Substitutions in a minibinder for 6-carboxy-5,6,7,8-tetrahydropterin synthase

The target is 6-carboxy-5,6,7,8-tetrahydropterin synthase.

Target sequence: MYEVTVSAHFDSAHYLREYHGRCENLHGHRWQVEASVRSNKLNQIGLALDFTELKKALRETVAQLDHVCLNDLPEFSNINPSSENIASAIFEKVTKRLHEQGLDFTIYSIKVYESPDAWVTYYGAC

Starting binder: GEVVPKFEFLEDADESEFAVMKKVFRKQLRELKSKKSKRRLRRNFKRYERDFKRNERRKRRKALQ

Every structure and binding effect here is computed, not measured.

1. How does V24W rate as a change to the starting binder? Prediction: most likely harmful. In the binder's first helix, V24 rests against target L26 and C69. With tryptophan there, the binder cannot be placed reliably on the target. The large ring may not fit where valine does, but there are no dependable new contacts to confirm this. The starting design remains the running best.

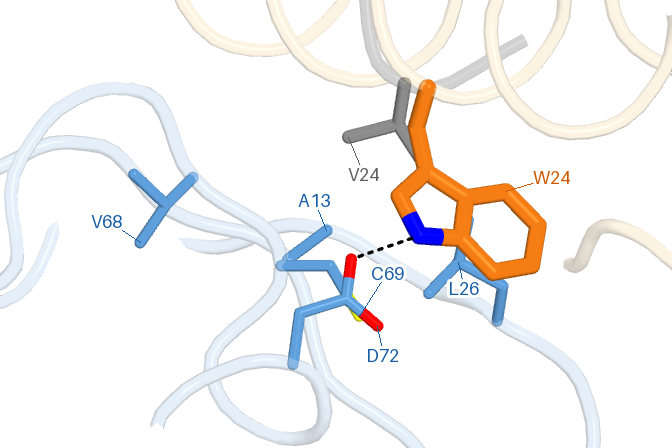
V24W near target L26, V68 and C69, with the old side chain gray, the new one orange and target residues blue. The close-ups each come from a single predicted structure, whose polar contacts are dashed; the text counts only contacts that most of the models share.

2. Is binding worse or better with F7A and E8D? Prediction: worse. In the binder's strand, F7 lies against target L26, while E8 forms a salt bridge with target R22 and hydrogen bonds to N25 and the L26 backbone. The variant has no reliable bound arrangement. Removing the ring and shortening the acid could each loosen the strand, and this step cannot separate them. Neither is kept.

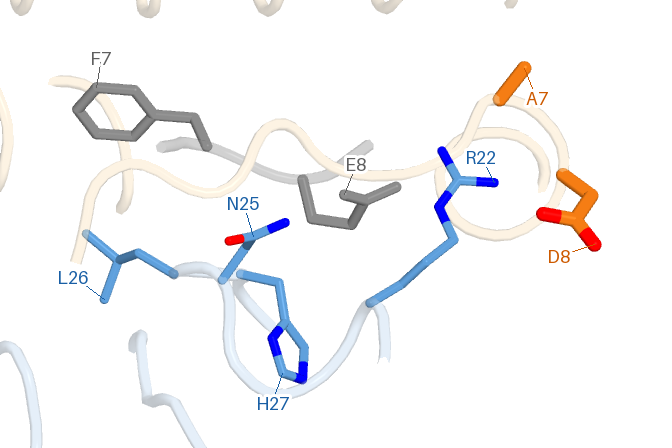
E8D and F7A, laid onto the earlier design's pose, beside target R22, N25 and L26.

3. How does a binder with F7M, E17L and V20H compare with the running best? Prediction: it probably underperforms. Beforehand, binder F7 touches target L26, E17 in the first helix lies along target G28, H29 and R30, and V20 meets target D11, S12 and H67. Afterwards the binder's placement is uncertain, so contacts cannot show which substitution is responsible. All are dropped.

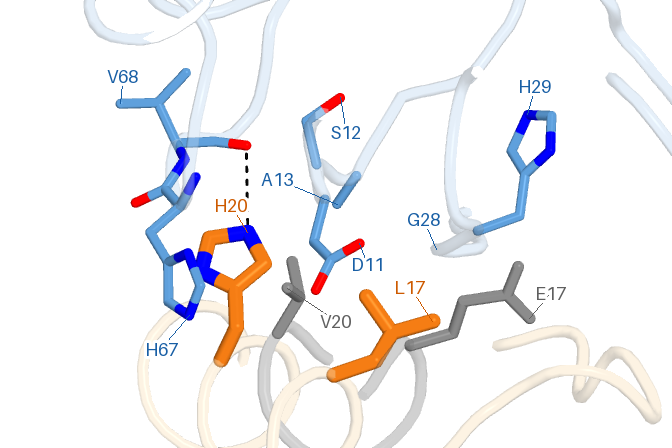
V20H and E17L near target D11, S12, G28, H29 and H67.

4. Frankly, are E8T and V20M good or bad news for binding? Prediction: good news, binding rises. Binder M20 keeps valine's partners and also reaches target A13. Binder T8 gives up the salt bridge to target R22, but touches N25 and H27 and retains the backbone bond to L26. Elsewhere, binder V24 gains target V68, while binder E17 loses target H29. Flexible methionine plausibly fills its site better, though its effect is not isolated. Both substitutions enter the running best.

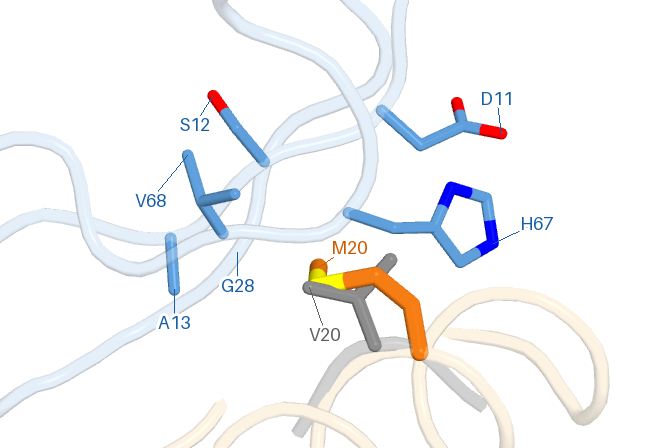
V20M among target D11, S12, A13 and H67.

5. If we introduce T8E, D14N and A63R, should we expect the binder to improve? Prediction: no, expect a decline. Binder E8 recovers the salt bridge to target R22, but neutral N14 in the binder's loop loses the one D14 makes to target R30. Binder L10 also leaves target H27. Position 63, in the binder's second helix, has no lasting contact either way. The loop's losses may outweigh the recovered bridge, and the running best stands.

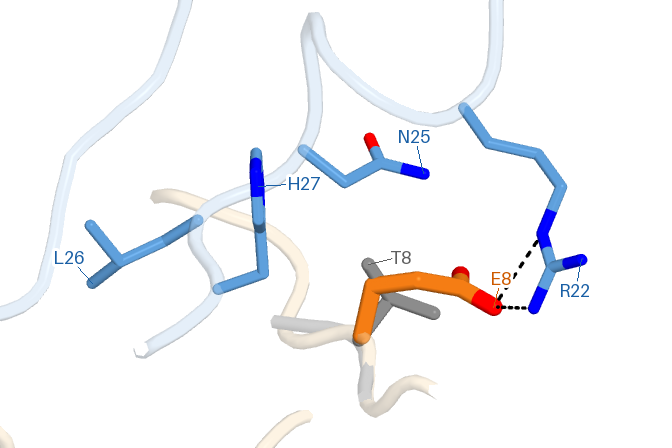
T8E beside target R22, N25, L26 and H27.

6. How does T8F rate as a change to binding? Prediction: most likely neutral. The ring adds target R22 and C23 to threonine's partners, and the backbone bond to target L26 survives. However, binder P5, F9 and L10 lose their respective contacts with target L26, R22 and H27. Gains and losses appear to cancel, so T8 stays.

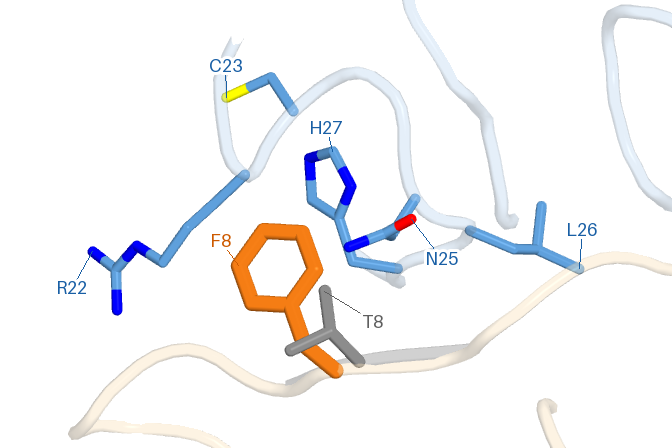
T8F beside target R22, C23, N25 and H27.

7. Is binding worse or better with T8E, F9L and E17V? Prediction: better. In the running best, binder E17 touches only target G28, whereas V17 sits against G28, H29 and R30. Binder E8 regains its bonds to target R22 and N25, and binder S16 gains a hydrogen bond to target D11. In the loop, L9 lacks F9's backbone bond to target R22. Compact valine may seat the helix more snugly, but the credit belongs to the set, which is carried forward.

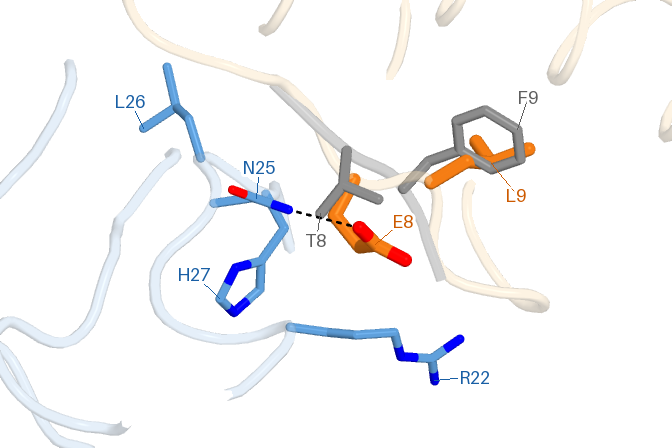
T8E and F9L near target R22, N25, L26 and H27.

8. How does a binder with M20I, K23A and Q28R compare with the running best? Prediction: it probably matches it. Along the binder's first helix, I20 no longer reaches target A13, and A23 loses lysine's contact with target H67. In exchange, binder R28 forms a salt bridge with target D72, where Q28 only grazes target L26. The new charge pair may offset the lost packing. The running best is unchanged.

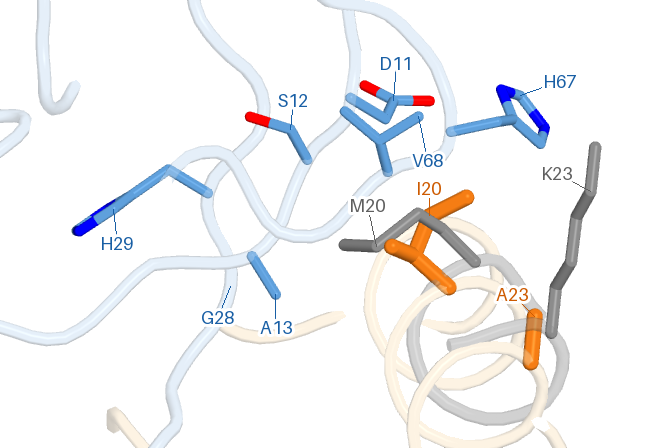
M20I and K23A near target D11, S12, A13 and H67.

9. Are L10T, D14E and Q28W good or bad news for binding? Prediction: bad news, binding suffers greatly. Binder T10 loses leucine's contacts with target H27 and H29, and E14 loses a faint contact with target R30. Binder W28 settles against target Y15, L26 and C69, but the binder shifts and its K6 and F7 let go of L26. The new packing apparently cannot repay the disruption of strand and loop, whichever substitution causes it. None is kept.

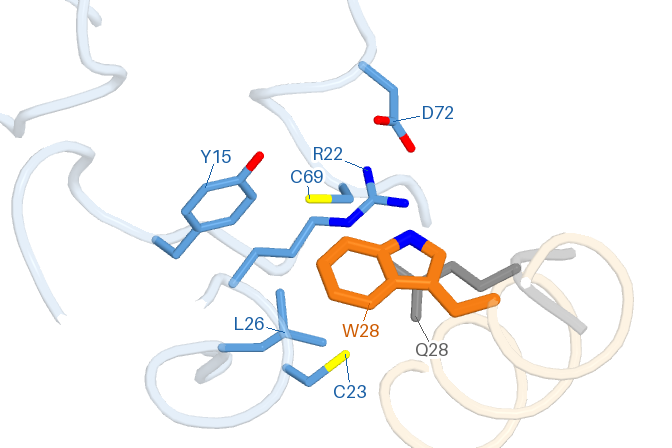
Q28W near target Y15, L26 and C69.

10. If we introduce V17A, should we expect the binder to improve? Prediction: no, expect a steep decline. Binder V17 covers target G28, H29 and R30, while alanine holds no steady contact. The neighboring hydrogen bond from binder S16 to target D11 also disappears. This lone substitution suggests that the helix needs more than a methyl group here to reach the target. V17 stays.

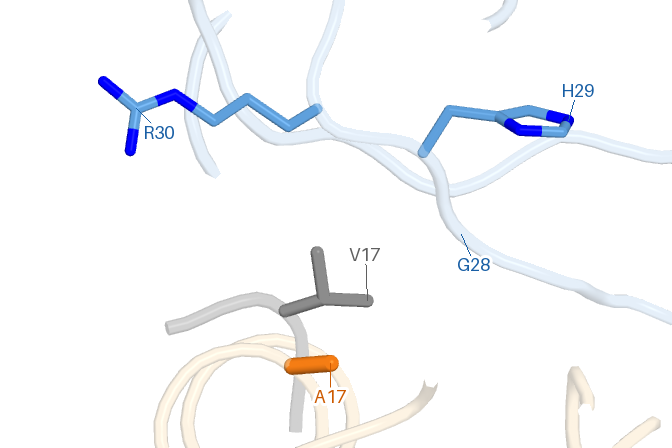
V17A opposite target G28, H29 and R30.

11. How do E8T and M20F rate as changes to binding? Prediction: most likely very harmful. Binder T8 loses the salt bridge to target R22 but bonds to its backbone. Binder F20 keeps methionine's partners and adds target G28, yet binder V17, K23 and V24 lose target H29, H67 and V68, respectively. Since T8 is tolerated in step 4, the likelier cause is a rigid ring propping the helix away. Both are dropped.

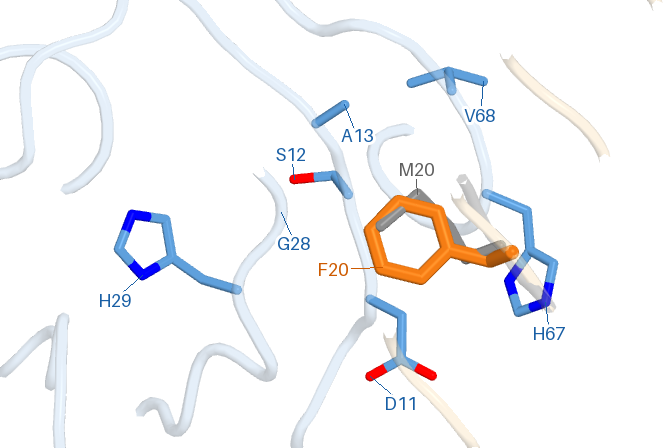
M20F among target D11, S12, A13, G28 and H67.

12. Is binding worse or better with M21S? Prediction: much worse. From the first helix, binder M21 stretches across target L26, H27 and G28. Serine maintains none of these contacts, and binder L10 also loses target H29. A short polar side chain probably leaves a gap where methionine supplies nonpolar packing. M21 stays.

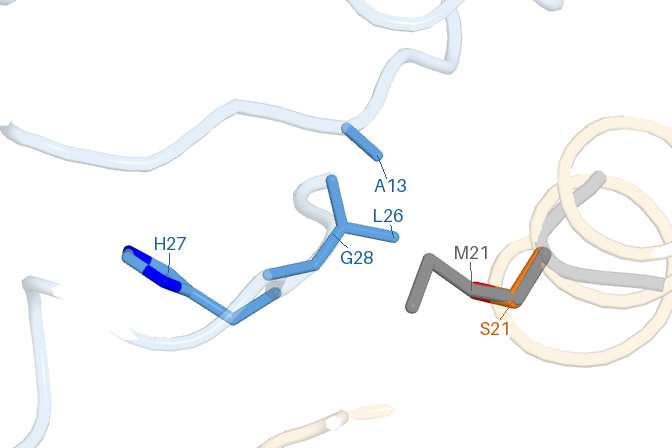
M21S beside target A13, L26, H27 and G28.

13. How does a binder with E8Y, S16K and M20N compare with the running best? Prediction: it probably falls far short. Binder Y8 touches target R22 and H27 but forfeits the salt bridge and the hydrogen bond to N25. Binder K16 loses serine's bond to target D11 and brings a positive charge near the positive target R30. Shorter, polar N20 loses target S12 and A13. Any of these could contribute, and none is kept.

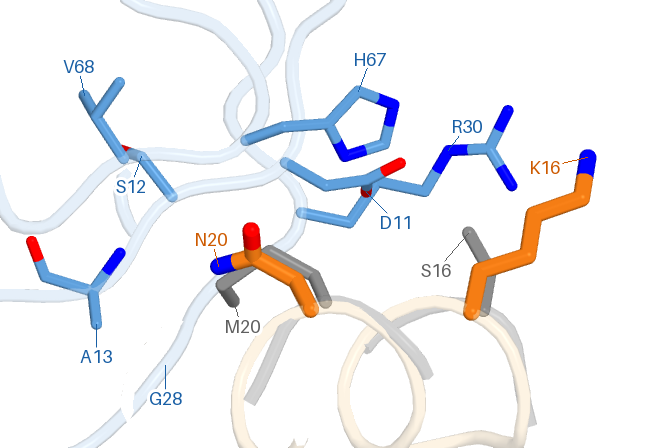
M20N and S16K near target D11, S12, A13, R30 and H67.

14. Is L10F good or bad news for binding? Prediction: good news, binding rises. In the binder's loop, F10 keeps leucine's contacts with target H27 and H29 and extends to R22 and C23. Binder L9 gains a backbone hydrogen bond to target R22, while binder D12 bonds to target H29 and touches S115. The broad, flat ring seems to suit the histidine surface and settle the surrounding loop. F10 joins the running best.

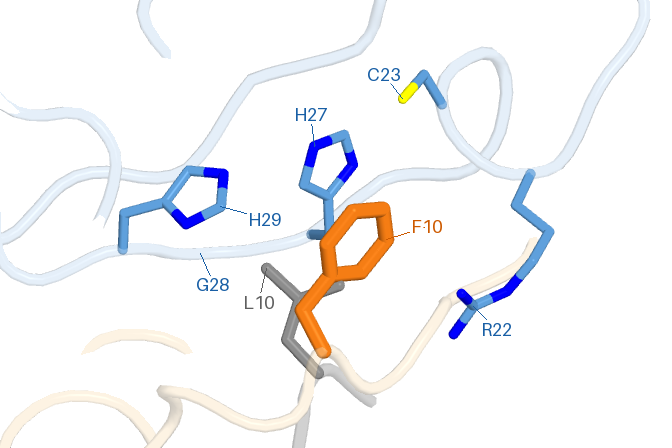
L10F beside target R22, C23, H27 and H29.

15. If we introduce D12Q and S16H, should we expect the binder to improve? Prediction: no, expect no meaningful change. Binder Q12 still touches target S115 but loses the hydrogen bond to H29. Binder H16 trades serine's bond to target D11 for contact with R30. Either those bonds contribute little or the new packing compensates. D12 and S16 stay.

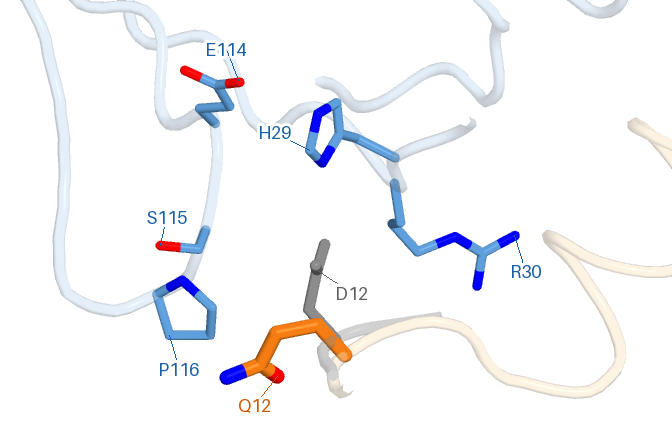
D12Q near target H29, R30 and S115.

16. How do F7S, E8D and F10Y rate as changes to binding? Prediction: most likely very harmful. The binder moves, and its S7 and D8 lose the strand's hold on target R22, N25 and L26. Binder K6 also loses its backbone pairing, while Y10 leaves the histidines and merely brushes target P116. As in step 2, shrinking binder positions 7 and 8 may release the strand, so tyrosine cannot be judged alone. None is kept.

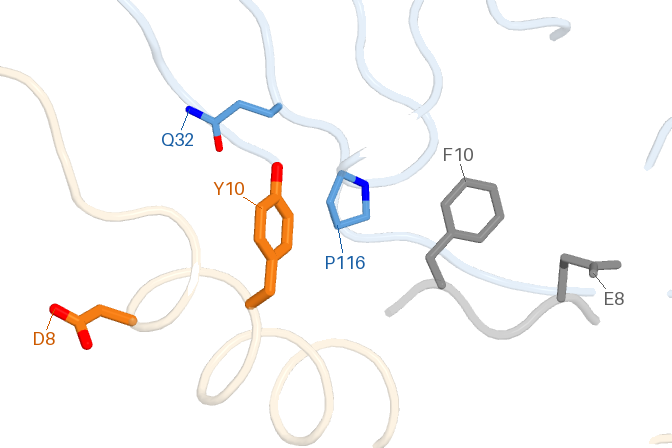
F10Y and E8D, with the old binder laid onto the new pose and target Q32 and P116 drawn.

17. Is binding worse or better with F10R? Prediction: worse. Binder R10 still meets target H27 and H29, and adds a hydrogen bond to H27, but loses R22 and C23. Binder L9 and D12 also lose their contacts with target R22 and S115, respectively. A flexible, charged chain appears to support this loop less well than the ring. F10 stays.

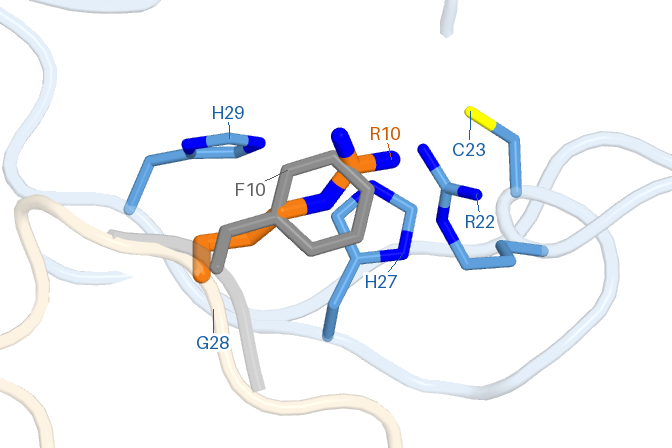
F10R beside target R22, C23, H27 and H29.

The best design overall comes from step 14 and is predicted to bind far better than the start. It carries F9L, L10F, E17V and V20M, with position 8 back at its original glutamate.

Final binder: GEVVPKFELFEDADESVFAMMKKVFRKQLRELKSKKSKRRLRRNFKRYERDFKRNERRKRRKALQ

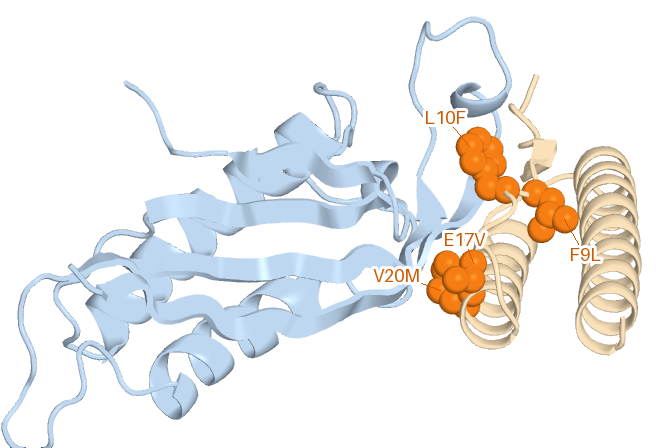
The whole final complex, with the target pale blue, the binder pale orange and side chains that differ from the start as orange spheres.

For this target, the predictions favor a binder strand whose K6 and E8 pair with the backbone of target L26, with F7 lying against that leucine. Glutamate at binder position 8 complements target R22 and N25, though threonine and phenylalanine are tolerated in some designs. In the loop, position 10 does better with phenylalanine than leucine or arginine, spanning target R22, C23, H27 and H29.

Along the binder's first helix, the predictions favor nonpolar side chains of fitting size: valine at 17 against target G28 to R30, methionine at 21 across target L26 to G28, and valine at 24 beside target V68. Methionine, or perhaps isoleucine, suits position 20 against target D11, S12 and H67. Binder positions 12, 16 and 23 appear more forgiving.

The clearest things to avoid, each predicted to hurt alone, are alanine at binder position 17, serine at 21, tryptophan at 24 and arginine at 10. Combined substitutions also caution against shrinking positions 7 and 8 together, a ring or polar side chain at 20, a positive charge near target R30, and added bulk that comes at the cost of the strand's pairing with target L26.